Side-chain substitutions in a nanobody against a UPF0102 protein

The target was A2392_02100, a UPF0102 family protein from the Parcubacteria group of bacteria. The site on it combined a helical surface, carrying both charged and hydrophobic side chains, with the neighbouring edge of a beta strand.

The target sequence, which may be one domain of the protein: MPKKQENKKTGDLGEEIAAKYLKNKGFSIVERNYRKKWGEIDVIARLSTEISIEAGKMGKNKQIGDVSYETGERIHFVEVKSVSYETKQMLELAVSHETYRPEERVDDFKLNQIRKAVETWIIEHNWCGEIQIDVIAVRMVPREKYATVKYIPNVIAE

The starting binder, a nanobody of 120 residues: EVQLLESGGGEVQPGGSLRLSCAASGFTISSYLMSWYRQAPGKQREWVSEIDSGGRTSYAESVKGRFTISRDNAKNTLYLQMSSLRAEDTAVYYCAKETMGDSGEFLFHWGQGTLVTVKP

Modelled complex:
Amino acid sequence: MPKKQENKKTGDLGEEIAAKYLKNKGFSIVERNYRKKWGEIDVIARLSTEISIEAGKMGKNKQIGDVSYETGERIHFVEVKSVSYETKQMLELAVSHETYRPEERVDDFKLNQIRKAVETWIIEHNWCGEIQIDVIAVRMVPREKYATVKYIPNVIAE
Amino acid sequence: EVQLLESGGGEVQPGGSLRLSCAASGFTISSYLMSWYRQAPGKQREWVSEIDSGGRTSYAESVKGRFTISRDNAKNTLYLQMSSLRAEDTAVYYCAKETMGDSGEFLFHWGQGTLVTVKP
């Protein structure tokens, strides 16, 4: 049975990998490790202003109803979940054979902590745009110096 | 099989220079985004610099103007030229290959690391 385990060293690398993934996808990192007594956010990101301007020219992201630089303007509050495997084969077996993937989910207690931190951030920054809460699952094989990332957007969709 | 082997670390006085190398095998470095990361004892790993397939470079603010990333495609080797070194640059430096997988997932490979120590 594959072993899923997170430790401090794995979690630290996982967050760095997740932040890099977001940058590669065109996001700007607004803040990392936003912490309050009642909750925390691993990564806070938004699409770059340059991408939003070009999207506005194309018109597609403007259908969210914001002004030109506000179209597509959304703050992503990202929870990073890291798991470690002994080999790539074990990672592949876990992904292909198991339907239960806790690293792609946020339980109700953690979700409530995230919501409280998000509300605090919104107030502190006077944010009036859209927000969403995402999960990034980082699956690592430290022995083989390998990792994969899966992005799970909008885990609180209605 | 992807392999990344860092070298060139060592001890240096403040203000000194070092050149780190990352010999790559199993892939062509000019086809991928290549990065340097570092991790000081007891601290989180942090991104330092990158060079993309088109040759565009980027740097962390803490190293901008002092470090230069480059590559030698004929030798399949990535470099980090470090100058004006400071005590806070003391860390294990890691080379990394970054790419998108066939299913759109992000794939990340790193090396064993090489230690840079800036003596006070």
């Amino acid at each position: 049975m594959p072993k899923k385990q997170e430790n401090k060293k794995t979690g630290d690398l996982g967050e760095e990998i997740a932040a890099k993934y977001l940058k590669n996808k065109g996001f700007s990192i607004v803040e990392r490790n936003y912490r309050k007594k009642w909750g925390e956010i691993d990564v806070i990101a938004r699409l770059s202003t340059e991408i939003s301007i070009e999207a506005g020219k194309m018109g597609k992201n403007k259908q969210i109803g914001d002004v030109s630089y506000e179209t597509g303007e959304r703050i992503h509050f990202v929870e990073v979940k890291s798991v470690s495997y002994e080999t790539k084969q074990m990672l592949e077996l876990a992904v292909s054979h198991e339907t239960y993937r806790p690293e792609e989910r946020v339980d109700d207690f953690k979700l409530n902590q995230i919501r409280k931190a998000v509300e605090t951030w919104i107030i502190e920054h006077n944010w009036c745009g859209e927000i969403q809460i995402d999960v990034i699952a980082v699956r690592m094989v430290p022995r083989e110096k390998y990792a994969t990332v899966k992005y799970i957007p909008n885990v609180i969709a209605e | 099989e992807v392999q990344l082997l860092e070298s060139g670390g060592g001890e240096v006085q403040p203000g000194g220079s070092l050149r780190l190398s990352c010999a790559a095998s199993g892939f062509t470095i000019s086809s991928y985004l290549m990065s340097w990361y570092r991790q000081a004892p007891g601290k989180q790993r942090e991104w330092v610099s990158e060079i993309d397939s088109g040759g565009r470079t980027s740097y962390a603010e803490s190293v901008k103007g002092r470090f230069t990333i480059s590559r030698d495609n004929a030798k399949n080797t990535l470099y980090l030229q470090m100058s004006s070194l400071r005590a806070e640059d003391t860390a294990v430096y890691y080379c990394a290959k970054e790419t998108m997988g066939d299913s759109g997932e992000f794939l990340f490979h790193w090396g064993q690391g090489t230690l840079v120590t800036v003596k006070p």

Nothing here was measured; both structures and outcomes came from computational prediction.

In the starting model, the binder's CDR3 loop and the framework just after it lay along the target strand, with Phe106, Phe108 and Trp110 making backbone hydrogen bonds to target Val149, Ala147 and Lys145, respectively. Binder Glu50 and Glu98 faced Lys20 on the helical surface. Each variant was made from and compared with the current lead, the best design up to that point.

The first variant changed leucine 33 to glycine in the binder's CDR1; predicted binding was diminished. Leu33 had only grazed target Lys20 and Asn24, yet without it the binder could not be placed reliably. Such light contacts hardly explained the loss, although leucine may have supported the surrounding binder surface.

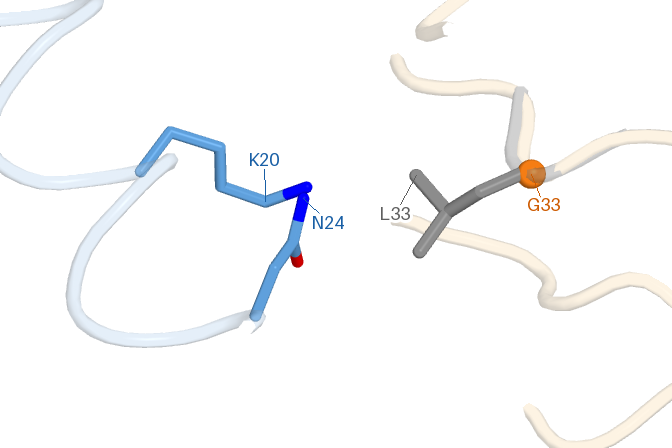
Leucine 33 to glycine, overlaid on the earlier pose near target Lys20 and Asn24, with the old side chain gray, the new residue orange and target residues blue. In every panel, a dashed line is a polar contact in that particular model; the description keeps to bonds found in a majority of the models.

Once leucine 33 was changed to phenylalanine, the binder was predicted to hold the target more loosely. The light touch on target Lys20 and Asn24 again gave way to an uncertain complex. With both a smaller and a larger residue faring worse, the position seemed to prefer leucine's size and shape.

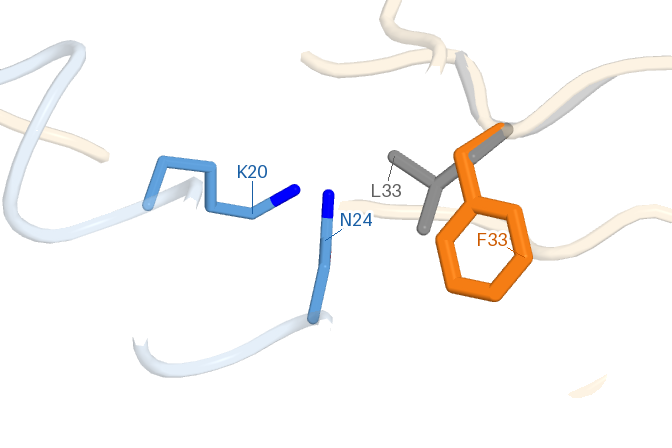
Leucine 33 to phenylalanine, overlaid on the earlier pose beside target Lys20 and Asn24.

With phenylalanine 106 changed to leucine in CDR3, the binder was expected to bind worse. The ring had rested against target Ile17, Tyr21 and Val149, bridging helix and strand. The variant had no dependable binding geometry, perhaps because leucine, though hydrophobic, lacks the broad, flat face of a ring.

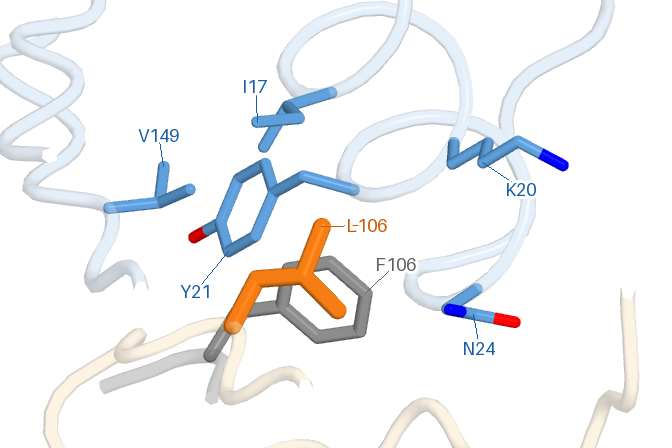
Phenylalanine 106 to leucine, with target Ile17, Lys20, Tyr21, Asn24 and Val149.

The next substitution was phenylalanine 106 to tryptophan, and the computed verdict was destabilizing for binding. Tryptophan kept an aromatic surface to offer target Ile17, Tyr21 and Val149, but no convincing arrangement emerged. Aromatic character alone was apparently insufficient in this background.

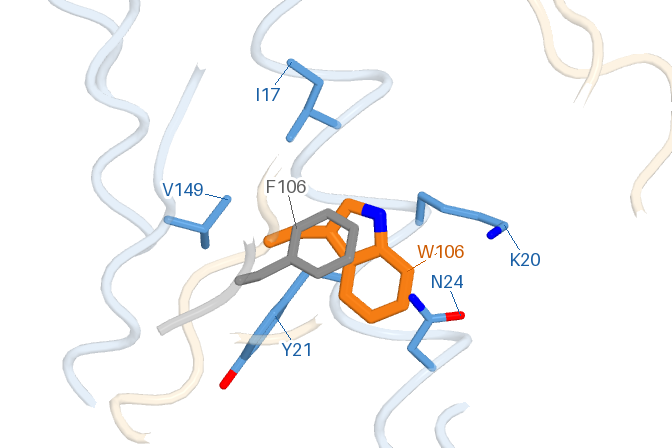
Phenylalanine 106 to tryptophan, overlaid on the earlier pose among target Ile17, Lys20, Tyr21, Asn24 and Val149.

Another CDR3 variant changed glutamate 98 to tyrosine; modelled binding weakened. Glu98 had lain against target Lys20, formed a salt bridge with it and hydrogen-bonded to target Asn24. The variant's placement was uncertain, but a bulky, neutral tyrosine cannot supply that charge pairing, which was a likely reason for the loss.

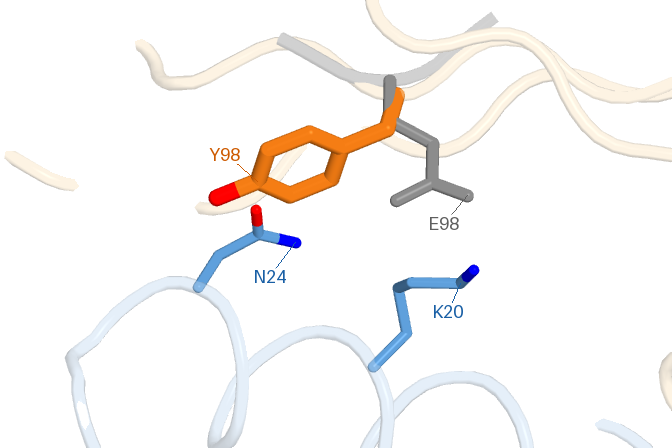
Glutamate 98 to tyrosine, with target Lys20 and Asn24.

Once glutamate 105 was changed to leucine, also in CDR3, the predicted grip loosened. Glu105 had only brushed target Val149, and the leucine variant yielded no trustworthy complex, so the contacts left this result unexplained. The starting design remained the current lead.

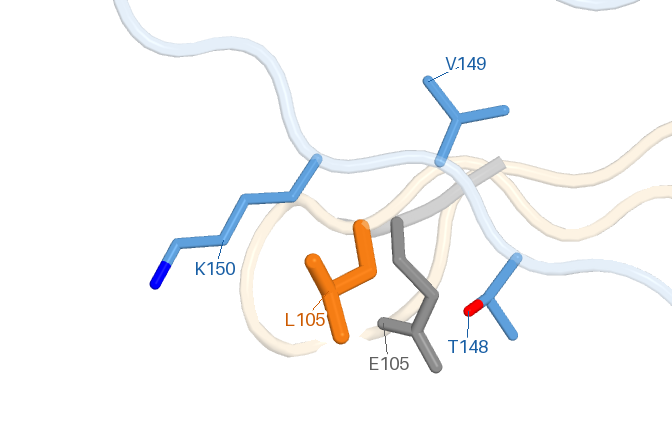
Glutamate 105 to leucine, with target Thr148, Val149 and Lys150.

With leucine 107 changed to threonine in CDR3, the binder was expected to bind better. Leu107 had leaned on target Thr148, whereas Thr107 met both Thr148 and Tyr146. Threonine branches close to the backbone and favors extended strands, which may have suited a residue lying between two that pair with the target's backbone. This variant became the current lead.

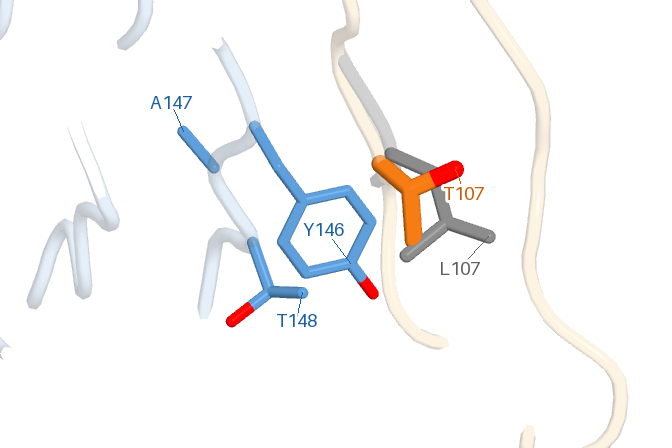
Leucine 107 to threonine, with target Tyr146, Ala147 and Thr148.

For methionine 100 to glutamate in CDR3, the predicted effect on binding was stabilizing. In the current lead, Met100 made only glancing contact with target Lys25, and Glu100 did much the same. A negative charge near that lysine could have helped without close packing, since electrostatic attraction acts over a distance. Glu100 was carried forward with Thr107.

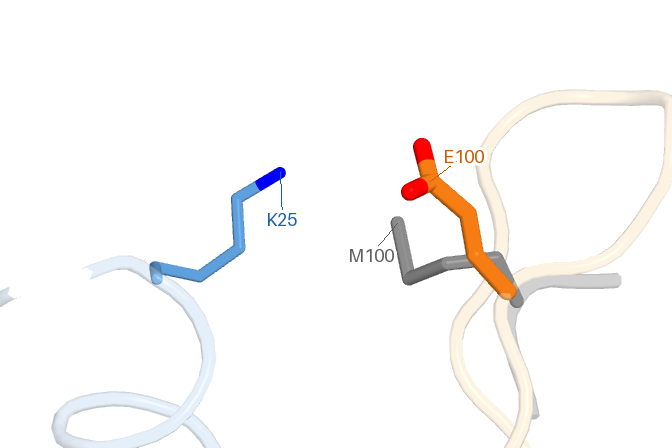
Methionine 100 to glutamate, with target Lys25.

The following variant changed threonine 107 to tyrosine; computed binding declined. In this comparison Thr107 sat against target Tyr146, while Tyr107 reached both Tyr146 and Thr148. Touching more of the target was therefore no guarantee of a better result. As threonine had outperformed both leucine and tyrosine, its compact shape seemed to matter more, and it stayed.

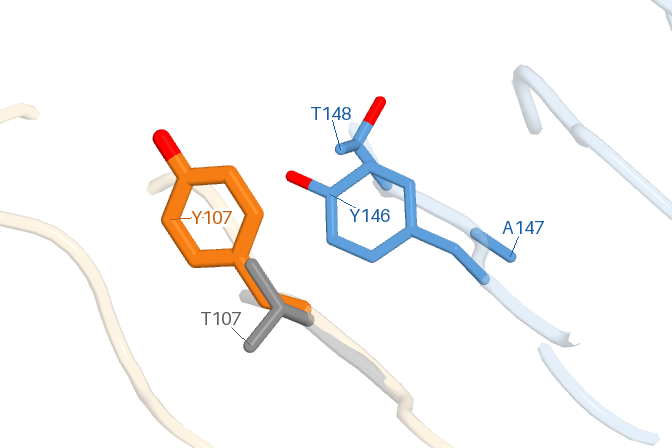
Threonine 107 to tyrosine, with target Tyr146, Ala147 and Thr148.

Once glutamate 50 was changed to aspartate in CDR2, the binder was predicted to hold the target more tightly. Glu50 had formed a salt bridge with target Lys20, and Asp50 paired with both Lys20 and Lys23. Packing also appeared elsewhere, with binder Tyr37, Phe106 and Trp110 meeting target Lys20, Asn24 and Ile17, respectively. Keeping the charge on a side chain one carbon shorter may have let the surfaces settle closer together. Asp50 joined the current lead.

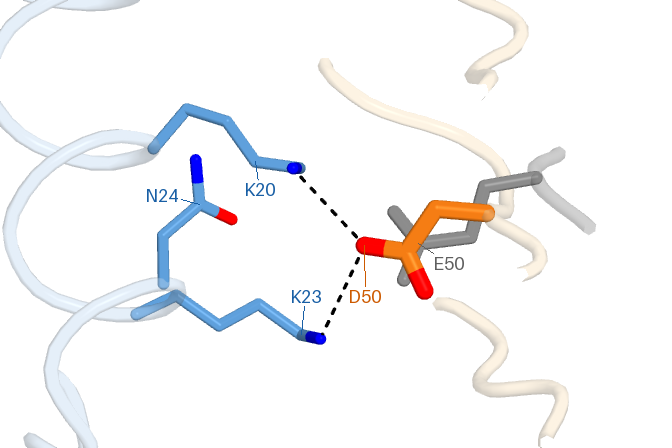
Glutamate 50 to aspartate, with target Lys20, Lys23 and Asn24.

With serine 58 changed to lysine in CDR2 and phenylalanine 106 to tryptophan in CDR3, the binder was expected to bind better. Ser58 had skimmed target Lys23, while Lys58 found no lasting partner on the target. Trp106 kept the contacts with target Tyr21 and Asn24 and the backbone hydrogen bond to Val149, and extended to Lys25. Elsewhere, a salt bridge that binder Glu100 had by then formed with target Lys25 disappeared, as did the packing of binder Thr107 on target Thr148 and binder Trp110 on target Leu13.

Tryptophan alone had fared worse in the starting design, so its effect may have depended on the intervening substitutions, or Lys58 may have contributed indirectly. Neither could be credited separately, and both were carried forward.

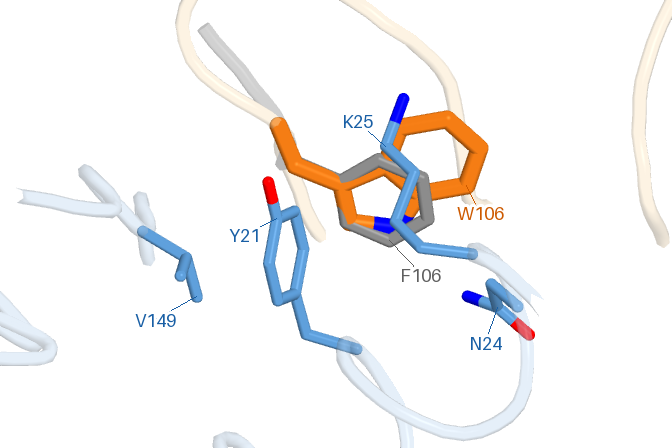
Phenylalanine 106 to tryptophan, with target Tyr21, Asn24, Lys25 and Val149.

The next variant paired serine 35 to threonine in CDR1 with phenylalanine 108 to glycine in CDR3, and the computed verdict was strongly destabilizing for binding. Ser35 had scarcely reached target Lys20. Phe108 had nestled against target Ile17, Lys20 and Val149 while its backbone bonded to Ala147. The variant could not be positioned with confidence. Losing the ring and loosening the backbone seemed the likelier cause, though the two substitutions were not separated.

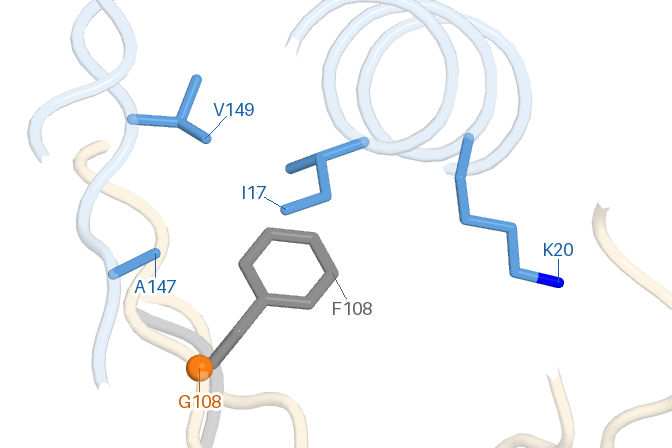
Phenylalanine 108 to glycine, with target Ile17, Lys20, Ala147 and Val149.

Back in CDR1, a variant changed leucine 33 to tyrosine; predicted binding was reduced. Leu33 had lightly touched target Lys20 and Asn24, and Tyr33 kept only the faint contact with Asn24. That small difference explained little, but the result agreed with the earlier preference for leucine over an aromatic ring.

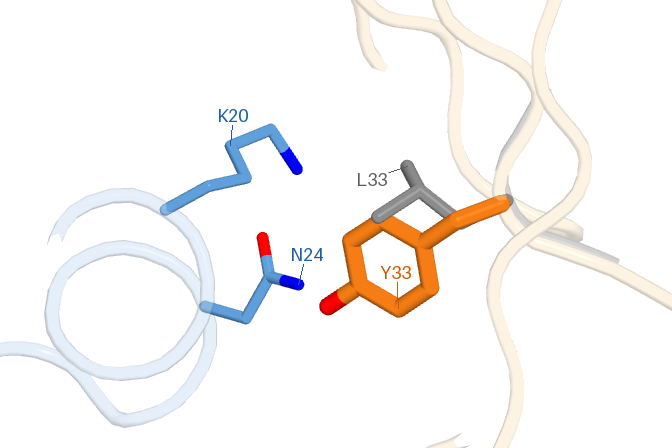
Leucine 33 to tyrosine, with target Lys20 and Asn24.

Once phenylalanine 108 was changed to aspartate, the binder was predicted to hold the target far more loosely. No reliable complex replaced the one in which the ring had covered target Ile17, Lys20 and Val149. Even with a lysine nearby, this patch appeared to need a hydrophobic partner, and burying a carboxylate there would carry the cost of stripping away its water.

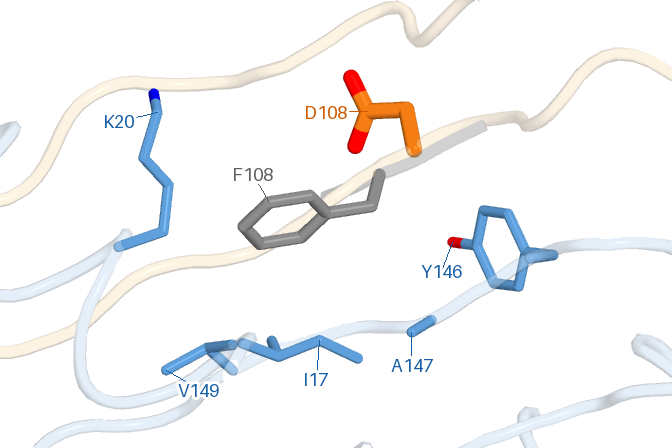
Phenylalanine 108 to aspartate, overlaid on the earlier pose with target Ile17, Lys20, Tyr146, Ala147 and Val149.

With aspartate 50 changed to proline, the binder was expected to bind much worse. The acid that had paired with target Lys20 was gone, and the binder's position became uncertain. Proline also restricts the backbone and lacks an amide hydrogen, so it may have distorted the binder's own strand as well.

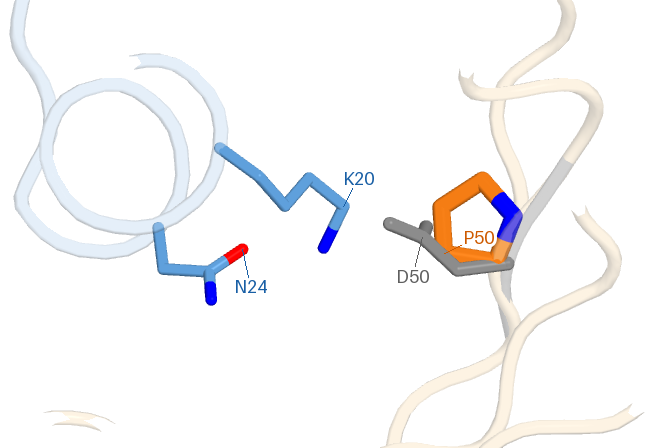
Aspartate 50 to proline, overlaid on the earlier pose near target Lys20 and Asn24.

For aspartate 50 to asparagine together with phenylalanine 108 to serine, the predicted effect on binding was severely destabilizing. Asparagine kept aspartate's approximate shape without the charge for target Lys20, while serine offered little to replace the ring against target Ile17, Lys20 and Val149. No credible complex emerged, and either substitution or both could have been responsible.

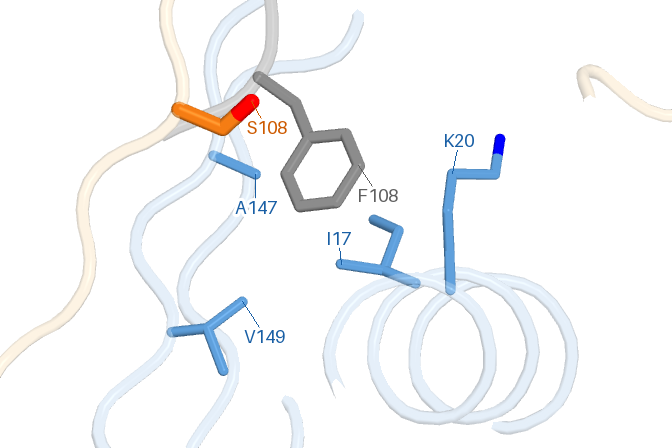
Phenylalanine 108 to serine, with target Ile17, Lys20, Ala147 and Val149.

The best design overall was therefore the variant carrying Asp50, Lys58, Glu100, Trp106 and Thr107. Its predicted binding was far better than that of the starting design, and its interface was modelled with confidence.

Its sequence: EVQLLESGGGEVQPGGSLRLSCAASGFTISSYLMSWYRQAPGKQREWVSDIDSGGRTKYAESVKGRFTISRDNAKNTLYLQMSSLRAEDTAVYYCAKETEGDSGEWTFHWGQGTLVTVKP

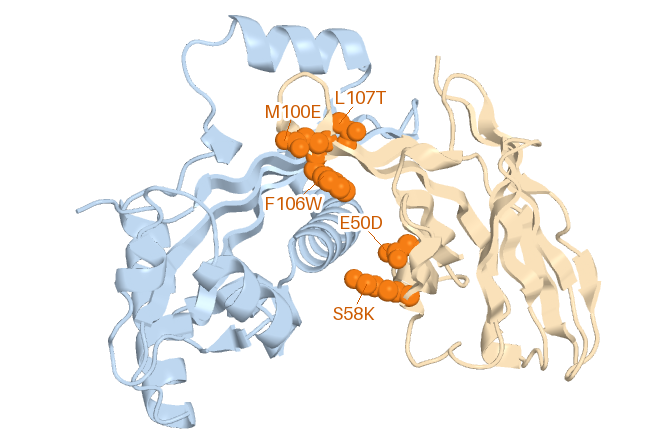
The whole final complex, with the target pale blue, the binder pale orange and the side chains that differ from the start shown as orange spheres.

Taken together, the predictions favored a binder that paired with the target strand through the backbone at positions 106, 108 and 110, with aromatic side chains reaching toward the helical surface. Phe108 covered target Ile17, Lys20 and Val149, and Trp110, which was never varied, also met Ile17. Position 106 suited an aromatic ring against target Tyr21, although tryptophan was favored only alongside other substitutions. Between the rings, compact threonine did best at 107.

The predictions also favored acids facing the target's lysines: aspartate at 50 and glutamate at 98 for Lys20, and glutamate at 100 near Lys25. They argued against removing the charge at 50 or 98, putting leucine at 105 or 106, placing a bulky residue at 107, or trading Leu33 for glycine or an aromatic ring. The largest predicted losses came in variants that gave up the acid at 50 or put a small or polar residue at 108.